# Mutating a minibinder against a deazaflavin-dependent oxidoreductase

The target is a nitroreductase family deazaflavin-dependent oxidoreductase from unclassified Chloroflexota.

Target sequence: MVAIWRLHRTAFRLSGGRLGARINGMPVLLLTTRGRKSGRPKSVALQYVPEGAGYAVIASYAGEDRDPAWWRNLKVHPEAEVLIGGKTTRIRAREIDGPERERLWRKAAALYPGYDKFRKWTARRIAVVLLEPIA

Starting minibinder: MSEKEKEKKLKETIKELKKAFKEFEKLAKEYRKKPPKEDEEDDRLYYKVQRASSQYYDFMNSNQDLPDALETLEFVEKVIKLLKKRLAE

Backbone model:
């Protein structure tokens, strides 16, 4: 139900990442990147997979043929912030390749099968991005 | 483009985006009343509808700038066209 999903995203943002912190069994974080053109903070709510001390996110953009803005921002300014459970953590983004990428993809798709659909719908190589806490 | 011109264009684009999103919401509501077609095209539309909604609210609840406003408007308008096509079937 789209109205329910809209409510979850709005509630998540207004509660600082506490209300609506899980969607489809996947946890959600608020990522704030530096806009590649404006230099201003840009926030997006993303489903993620915990990975060590970091957070893996998938730049799926629902199978569209271009990267989402947050990944385009991170490719230029890879340091950003994530808000999870009321706590803000500074992170640095790193694109994951090879067998590690496939493992993380399988882990995410097990919780949200839509990722496998998105992968089939575009020739674009959908990035798997690890958000690693900084010192 | 001057910062003054960018701010004026941003305000205009946000107005247009809000109007488009109201139309999108109306069409999306009608779309959800229809039984699923269970084919790839309808499946793609379902996810685009979800993405358009989330992208709009991410934009509205973040630091708004002209490039993101234009990209969001473009996507909402694309999904409006797809919804109109589907509902005319």
């Amino acid at each position: 139900m789209v109205a329910i999903w809209r409510l979850h995203r709005t509630a998540f943002r207004l509660s600082g990442g506490r209300l609506g912190a899980r969607i489809n069994g996947m946890p959600v974080l608020l990522l704030t990147t530096r806009g590649r053109k404006s230099g201003r903070p840009k926030s997006v709510a993303l489903q993620y997979v915990p990975e060590g001390a970091g957070y893996a996110v998938i730049a799926s953009y629902a199978g569209e043929d271009r990267d989402p803005a947050w990944w385009r921002n991170l490719k230029v300014h890879p340091e950003a912030e994530v808000l999870i459970g009321g706590k803000t953590t500074r992170i640095r983004a790193r694109e994951i390749d090879g067998p590690e990428r496939e493992r993380l993809w399988r882990k995410a798709a097990a919780l949200y099968p839509g990722y496998d659909k998105f992968r089939k719908w575009t020739a674009r190589r959908i990035a798997v991005v690890l958000l690693e806490p900084i010192a | 483009m001057s910062e003054k011109e960018k701010e004026k264009k941003l305000k205009e684009t946000i107005k247009e985006l809000k109007k488009a999103f109201k139309e999108f919401e109306k069409l999306a509501k009608e779309y959800r009343k229809k039984p699923p077609k269970e084919d790839e095209e309808d499946d793609r539309l379902y996810y685009k509808v979800q993405r358009a909604s989330s992208q709009y609210y991410d934009f509205m609840n973040s630091n708004q700038d002209l490039p993101d406003a234009l990209e969001t408007l473009e996507f909402v308008e694309k999904v409006i066209k797809l919804l109109k096509k589907r509902l005319a079937e």

All structures and binding effects here are model predictions, so experiments might show something different.

## N61L

With N61L, predicted affinity was far lower than for the starting design, the first reference. The binder's N61, at the end of helix 2, had rested against target R13, and the variant could not be placed reliably on the target. Leucine cannot make asparagine's side-chain hydrogen bonds and may be a poor neighbour for a charged arginine.

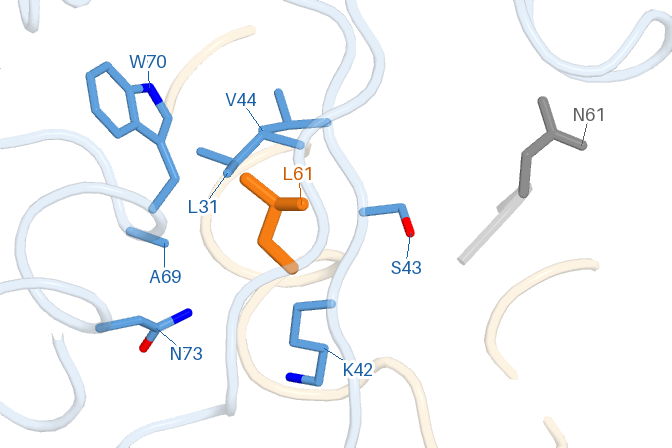
N61L laid onto the earlier pose near target K42, S43 and V44, with the old side chain gray, the new one orange and target residues blue. Here and below, any dashes link polar atoms that lie close in one sampled model; the description keeps to bonds found in a majority of the models.

## V49I

V49I improved the modelled interface and became the reference. In binder helix 2, valine had only grazed target V2, and isoleucine made no consistent target contact. Elsewhere, binder F21 and E25 met V2 as R32 left it, and Q50 reached target M1. The benefit may have been indirect, with the larger side chain adjusting how the binder's helices sat against the target's N-terminus.

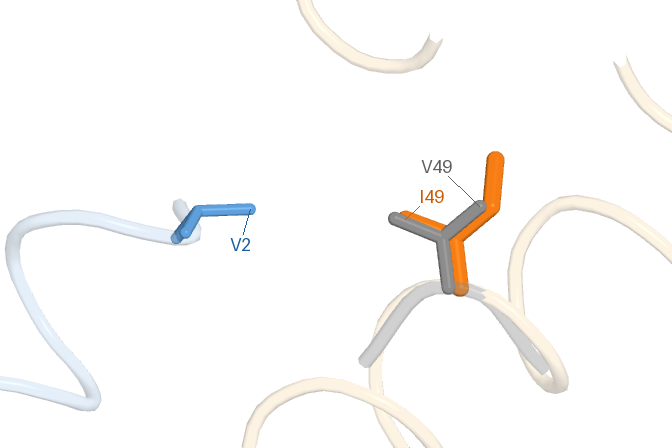
V49I beside target V2.

## E40D, D43N, Q50S and Q55M

The variant combining E40D, D43N, Q50S and Q55M was predicted to bind much more weakly, and its position on the target was uncertain. All four sites lie in binder helix 2. E40 and Q55 had hydrogen-bonded to target W121 and Y61 respectively, D43 had formed a salt bridge with target K117, and Q50 had touched target M1. Shorter reach, lost charge or lost hydrogen bonding could each have contributed.

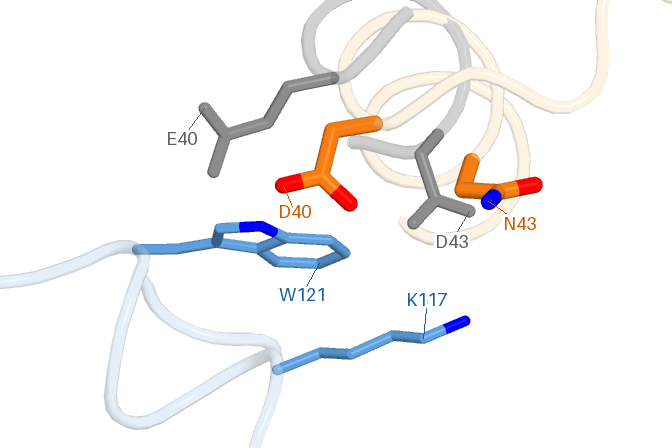
D43N and E40D with target K117 and W121.

## E25I, R51Q, D68L and E71P

Together, E25I, R51Q, D68L and E71P made the modelled interface deteriorate sharply. No dependable binding mode emerged. Binder E25 had touched target V2, and R51 had lain against target Y61 and A62. In helix 3, D68 had paired with target K42, and E71 with R66 and R72. Removing those acids and putting proline into a helix are plausible causes, though neither was tested alone.

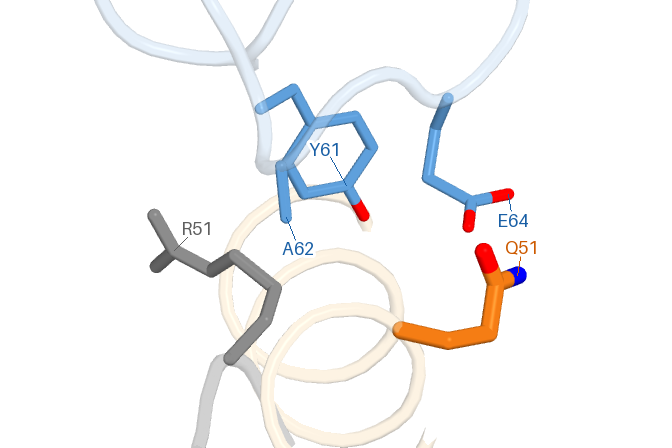
R51Q laid onto the earlier pose near target Y61, A62 and E64.

## D43E and P67E

Predicted affinity was higher with D43E and P67E, and this variant became the reference. In binder helix 2, the longer E43 kept the salt bridge to target K117 and the contact with W121 while also lying against the lysine. At the start of helix 3, E67 preserved proline's contact with target K37 and added a salt bridge to R36. Glutamate seems to suit both basic patches, but the gain belongs to the pair.

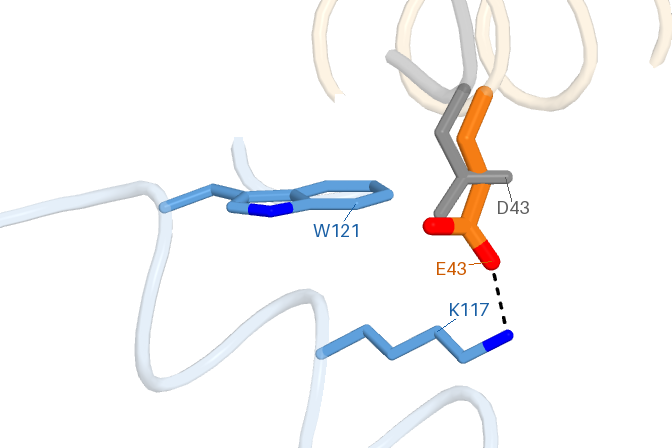
D43E with target K117 and W121.

## D58S and D65G

D58S with D65G gave a far lower predicted affinity. D58, in binder helix 2, had formed a salt bridge with target R9 and touched V44. D65, in the following loop, had hydrogen-bonded to target S38 and paired with K42. The variant had no well-defined placement, perhaps because both basic residues lost an acidic partner and glycine loosened the loop.

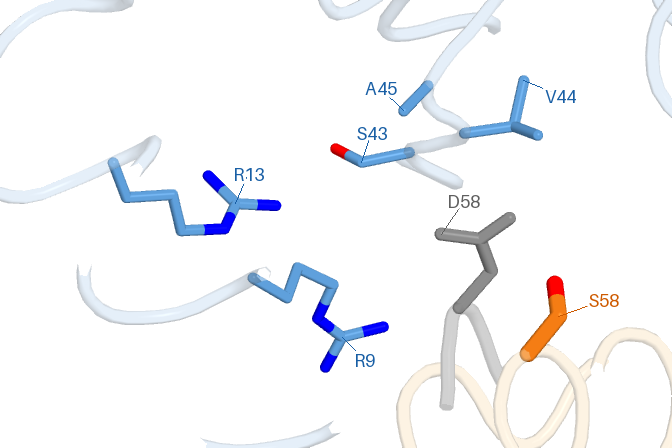
D58S near target R9, R13 and V44.

## Y57F

Y57F left predicted affinity essentially unchanged, so the reference stayed. The tyrosine in binder helix 2 had nestled against target W5, R6 and R9. Phenylalanine kept these neighbours and also reached V2, while binder E25 gained a salt bridge to R6. The hydroxyl therefore seemed dispensable, with the ring doing the work.

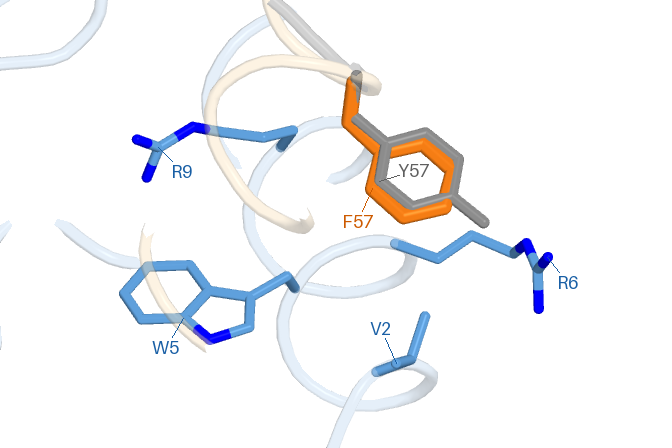
Y57F among target V2, W5, R6 and R9.

## S62D, E67D, K78E and E89Q

The modelled interface deteriorated greatly with S62D, E67D, K78E and E89Q. In the binder's loop, D62 kept serine's hydrogen bond to the backbone of target S43. The shorter D67 paired with target K37 instead of R36, and position 89 stayed clear of the target.

K78E, in helix 3, replaced a salt bridge to target E64 with a meeting of like charges, making it a natural suspect. However, binder F21, F24 and E25 also left target V2. New bonds from binder R51 to target Y61 and E64 evidently did not compensate.

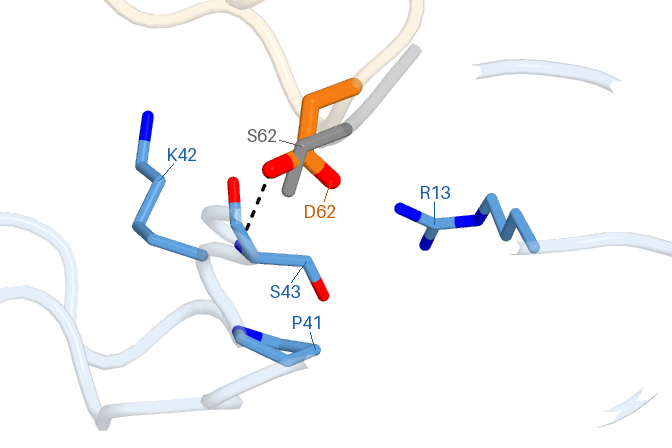
S62D near target P41, K42 and S43.

## Y57W and E67N

Carrying Y57W and E67N, the binder was predicted to bind far more weakly. W57 still touched target W5 and R6 but no longer R9, and neutral N67 lost the salt bridge to target R36 and only brushed K37. Binder F24 and Q50 also parted from the target's N-terminus. The bulkier ring may have fitted poorly, although the lost charge could equally have been responsible.

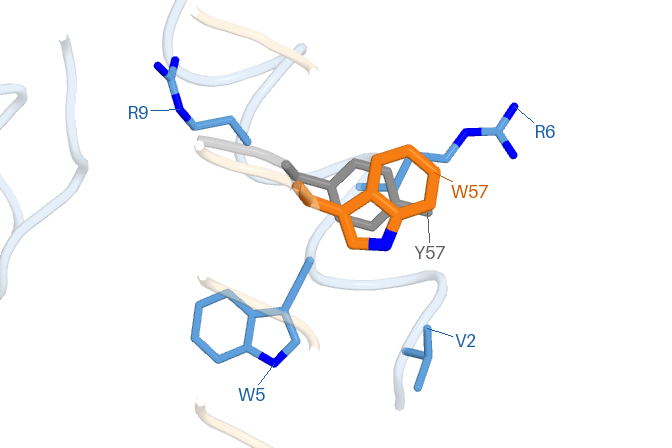
Y57W with target V2, W5, R6 and R9.

## Q64P

Q64P made no appreciable difference to the modelled interface and was not adopted at this point. The glutamine, in the binder loop between helices 2 and 3, had no lasting target contact, whereas the backbone at P64 hydrogen-bonded to target R40. Binder E67 gained a salt bridge to target R72, but binder S62 and N63 lost packing against target S43 and K42. These changes may have cancelled out.

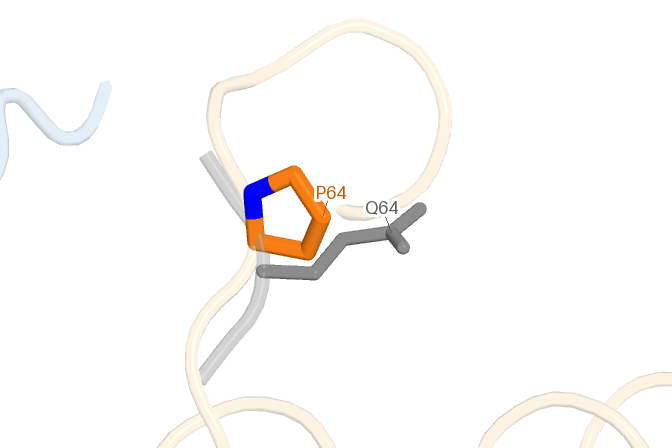
Q64P, with no target residue close enough to be drawn.

## D58R and E67D

Predicted affinity was much lower for D58R plus E67D, and the model found no convincing arrangement of the complex. Arginine put a positive charge where binder D58 had paired with target R9, which would be expected to cause repulsion. E67D also shortened the acid that had reached target R36, so the charge reversal was not isolated.

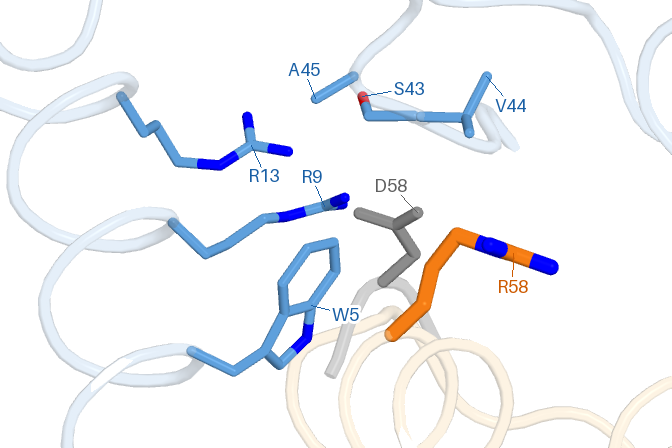
D58R near target W5, R9, R13 and V44.

## E40L and Y46F

E40L and Y46F caused a large deterioration in the modelled interface, leaving the binder's placement in doubt. In helix 2, E40 had leaned on target W121 and hydrogen-bonded to it, while Y46 had touched target M1. Both mutations removed polar groups. Leucine's inability to make the bond to W121 is a possible explanation, but the tyrosine hydroxyl may also have mattered.

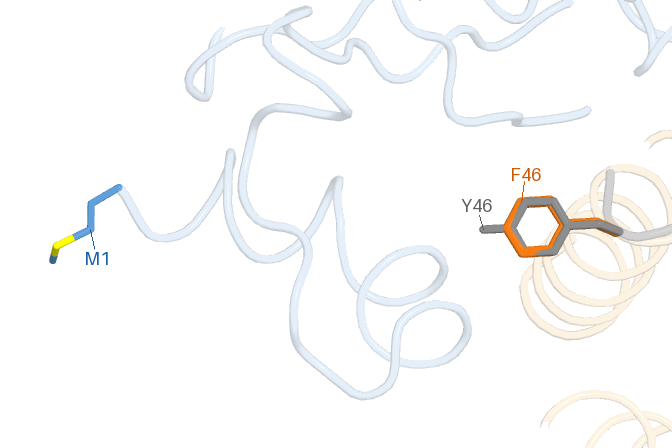
Y46F beside target M1.

## D58M and K78R

The D58M and K78R variant was predicted to bind much more weakly and lacked a trustworthy docked structure. Arginine retained the charge with which binder K78 had paired with target E64, whereas methionine could not form a salt bridge to target R9. Serine, arginine and methionine at binder position 58 had now all accompanied large losses. That suggests the acid matters, though each came with another mutation.

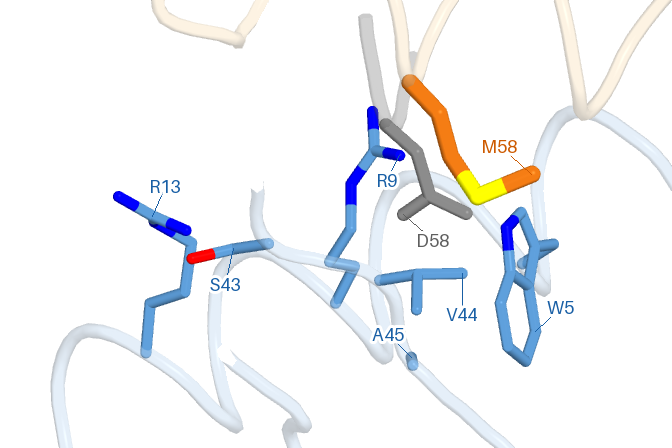
D58M near target W5, R9, R13 and V44.

## E25R and R32L

With E25R and R32L, both in binder helix 1, predicted affinity was lower. E25 and R32 had touched target V2 and M1 respectively, but the binder now shifted: R25 skimmed target G16, and L32 settled against R9, F12 and R13. Binder Y31 and K34 gained backbone hydrogen bonds to R9, while F21 and F24 left V2 and E43 lost its contact with target W121. The new arrangement apparently offered less than the old.

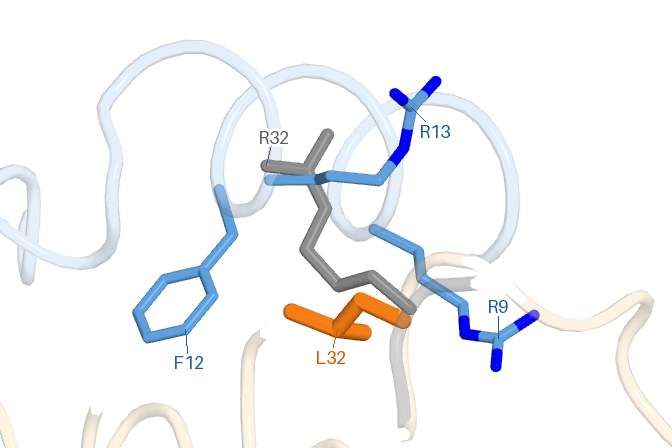
R32L near target R9, F12 and R13, with the old binder laid onto the new pose.

## P35Y

P35Y alone made the modelled interface deteriorate severely. Neither residue made consistent target contact from this loop between binder helices 1 and 2, so local contacts do not explain the result. Farther away, binder F21, F24 and E25 all lost target V2, although E40 gained a salt bridge to target K120. Proline's rigidity may have helped hold helix 1 in position.

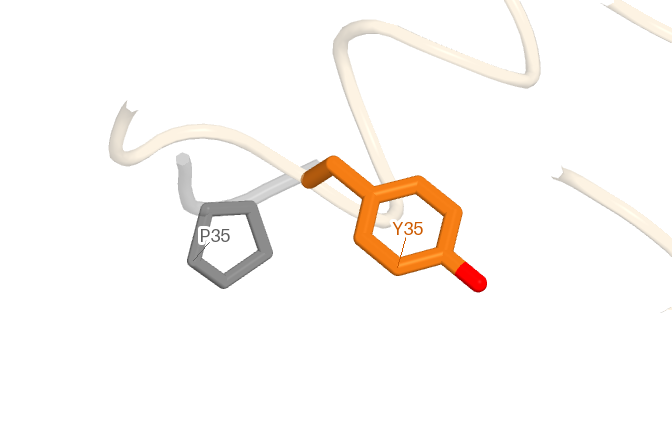
P35Y, with no target residue near enough to be shown.

## Y47G and Q50N

Y47G together with Q50N was predicted to bind far more weakly. The ring of binder Y47 had fitted against target K117, F118 and W121, while glycine made only a glancing contact with target A62. N50 kept glutamine's hydrogen bond to target W5 but no longer reached M1. Losing the aromatic packing probably cost the most, and glycine may also have destabilized helix 2.

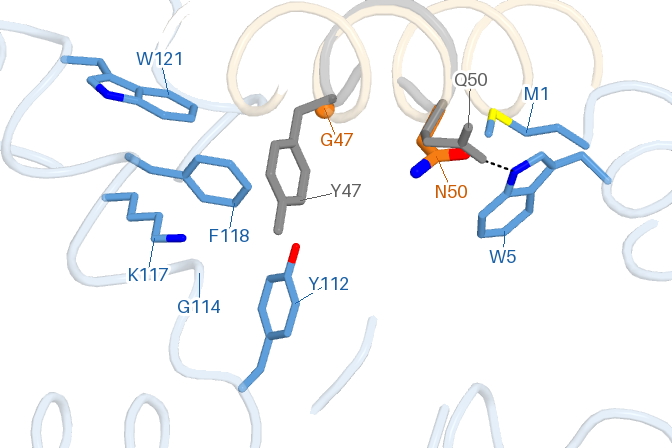
Y47G and Q50N with target M1, W5, K117, F118 and W121.

## K48L, R51A, Y57F and Q64P

Combining K48L, R51A, Y57F and Q64P gave a variant predicted to bind more tightly, which became the reference. In binder helix 2, L48 traded a salt bridge with target E64 for packing against it. A51 gave up arginine's contact with target Y61 and scarcely reached A62. As before, F57 added target V2 and the P64 backbone bonded to target R40. Binder E25 and E40 gained salt bridges to target R6 and K120, while Q50, S53 and S62 lost some packing.

Y57F and Q64P had each been neutral alone, so the gain may have come from K48L, R51A or the combination. Leucine and alanine both favor helices, and removing two positive charges could suit such a basic target surface.

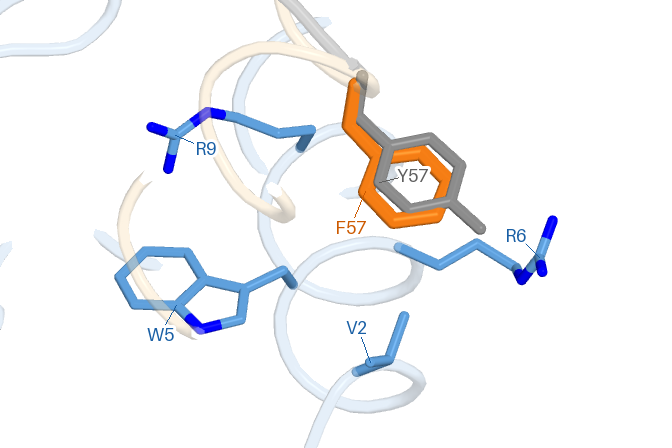
Y57F surrounded by target V2, W5, R6 and R9.

## E40R, E43G, F57N and D68E

Predicted affinity was far lower with E40R, E43G, F57N and D68E. Binder R40 still touched target W121 but lost the hydrogen bond to it and the salt bridge to K120. G43 lost target K117, and N57 retained only R6 from the ring's former neighbours. E68 preserved the salt bridge to target K42, so the other mutations seem the likelier causes. Binder helix 1 also lost contacts with target V2.

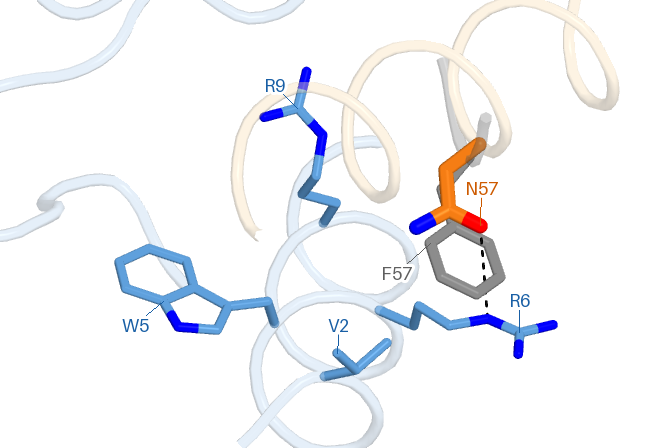
F57N with target V2, W5, R6 and R9.

## What this target wants from a binder

The best design carried D43E, K48L, V49I, R51A, Y57F, Q64P and P67E. Its predicted affinity was far higher than that of the starting design, and its interface was modelled with confidence.

Final minibinder: MSEKEKEKKLKETIKELKKAFKEFEKLAKEYRKKPPKEDEEDERLYYLIQAASSQYFDFMNSNPDLEDALETLEFVEKVIKLLKKRLAE

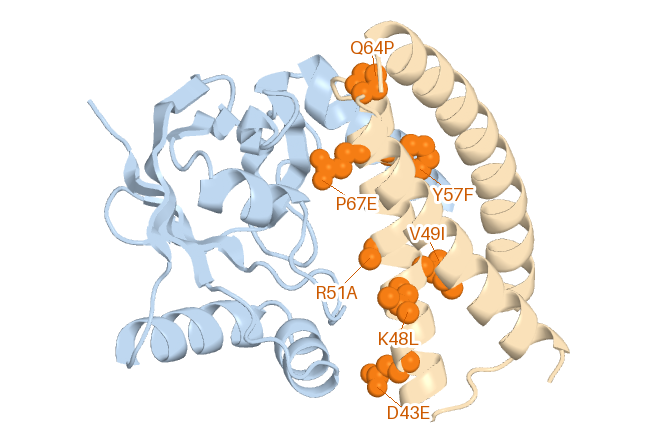
The final complex, with the target pale blue, the binder pale orange and side chains that differ from the start as orange spheres.

The predictions favored acidic binder residues facing the target's basic ones: E25 with R6, E40 with K120, E43 with K117, D58 with R9, D65 and D68 with K42, and E67, E71 and E74 with the R36, R66 and R72 group. Target E64 was the exception, pairing with binder R44 and K78.

They also favored aromatic packing, with binder Y47 against target K117, F118 and W121, and phenylalanine or tyrosine at position 57 against target W5, R6 and R9. Binder F21 and F24 covered target V2, supported perhaps indirectly by I49. Polar Q50 and Q55 hydrogen-bonded to target W5 and Y61, and the binder loop from S62 to D65 bonded along target residues 38 to 43. Positions 48 and 51 did not need a positive charge.

The predictions argued against removing or reversing the paired charges that remained, or stripping the rings at 47 and 57, though that evidence came from combined mutations. The clearest single-mutation warnings were leucine in place of binder N61 and tyrosine in place of P35, a residue that seemed to matter without any lasting contact with the target.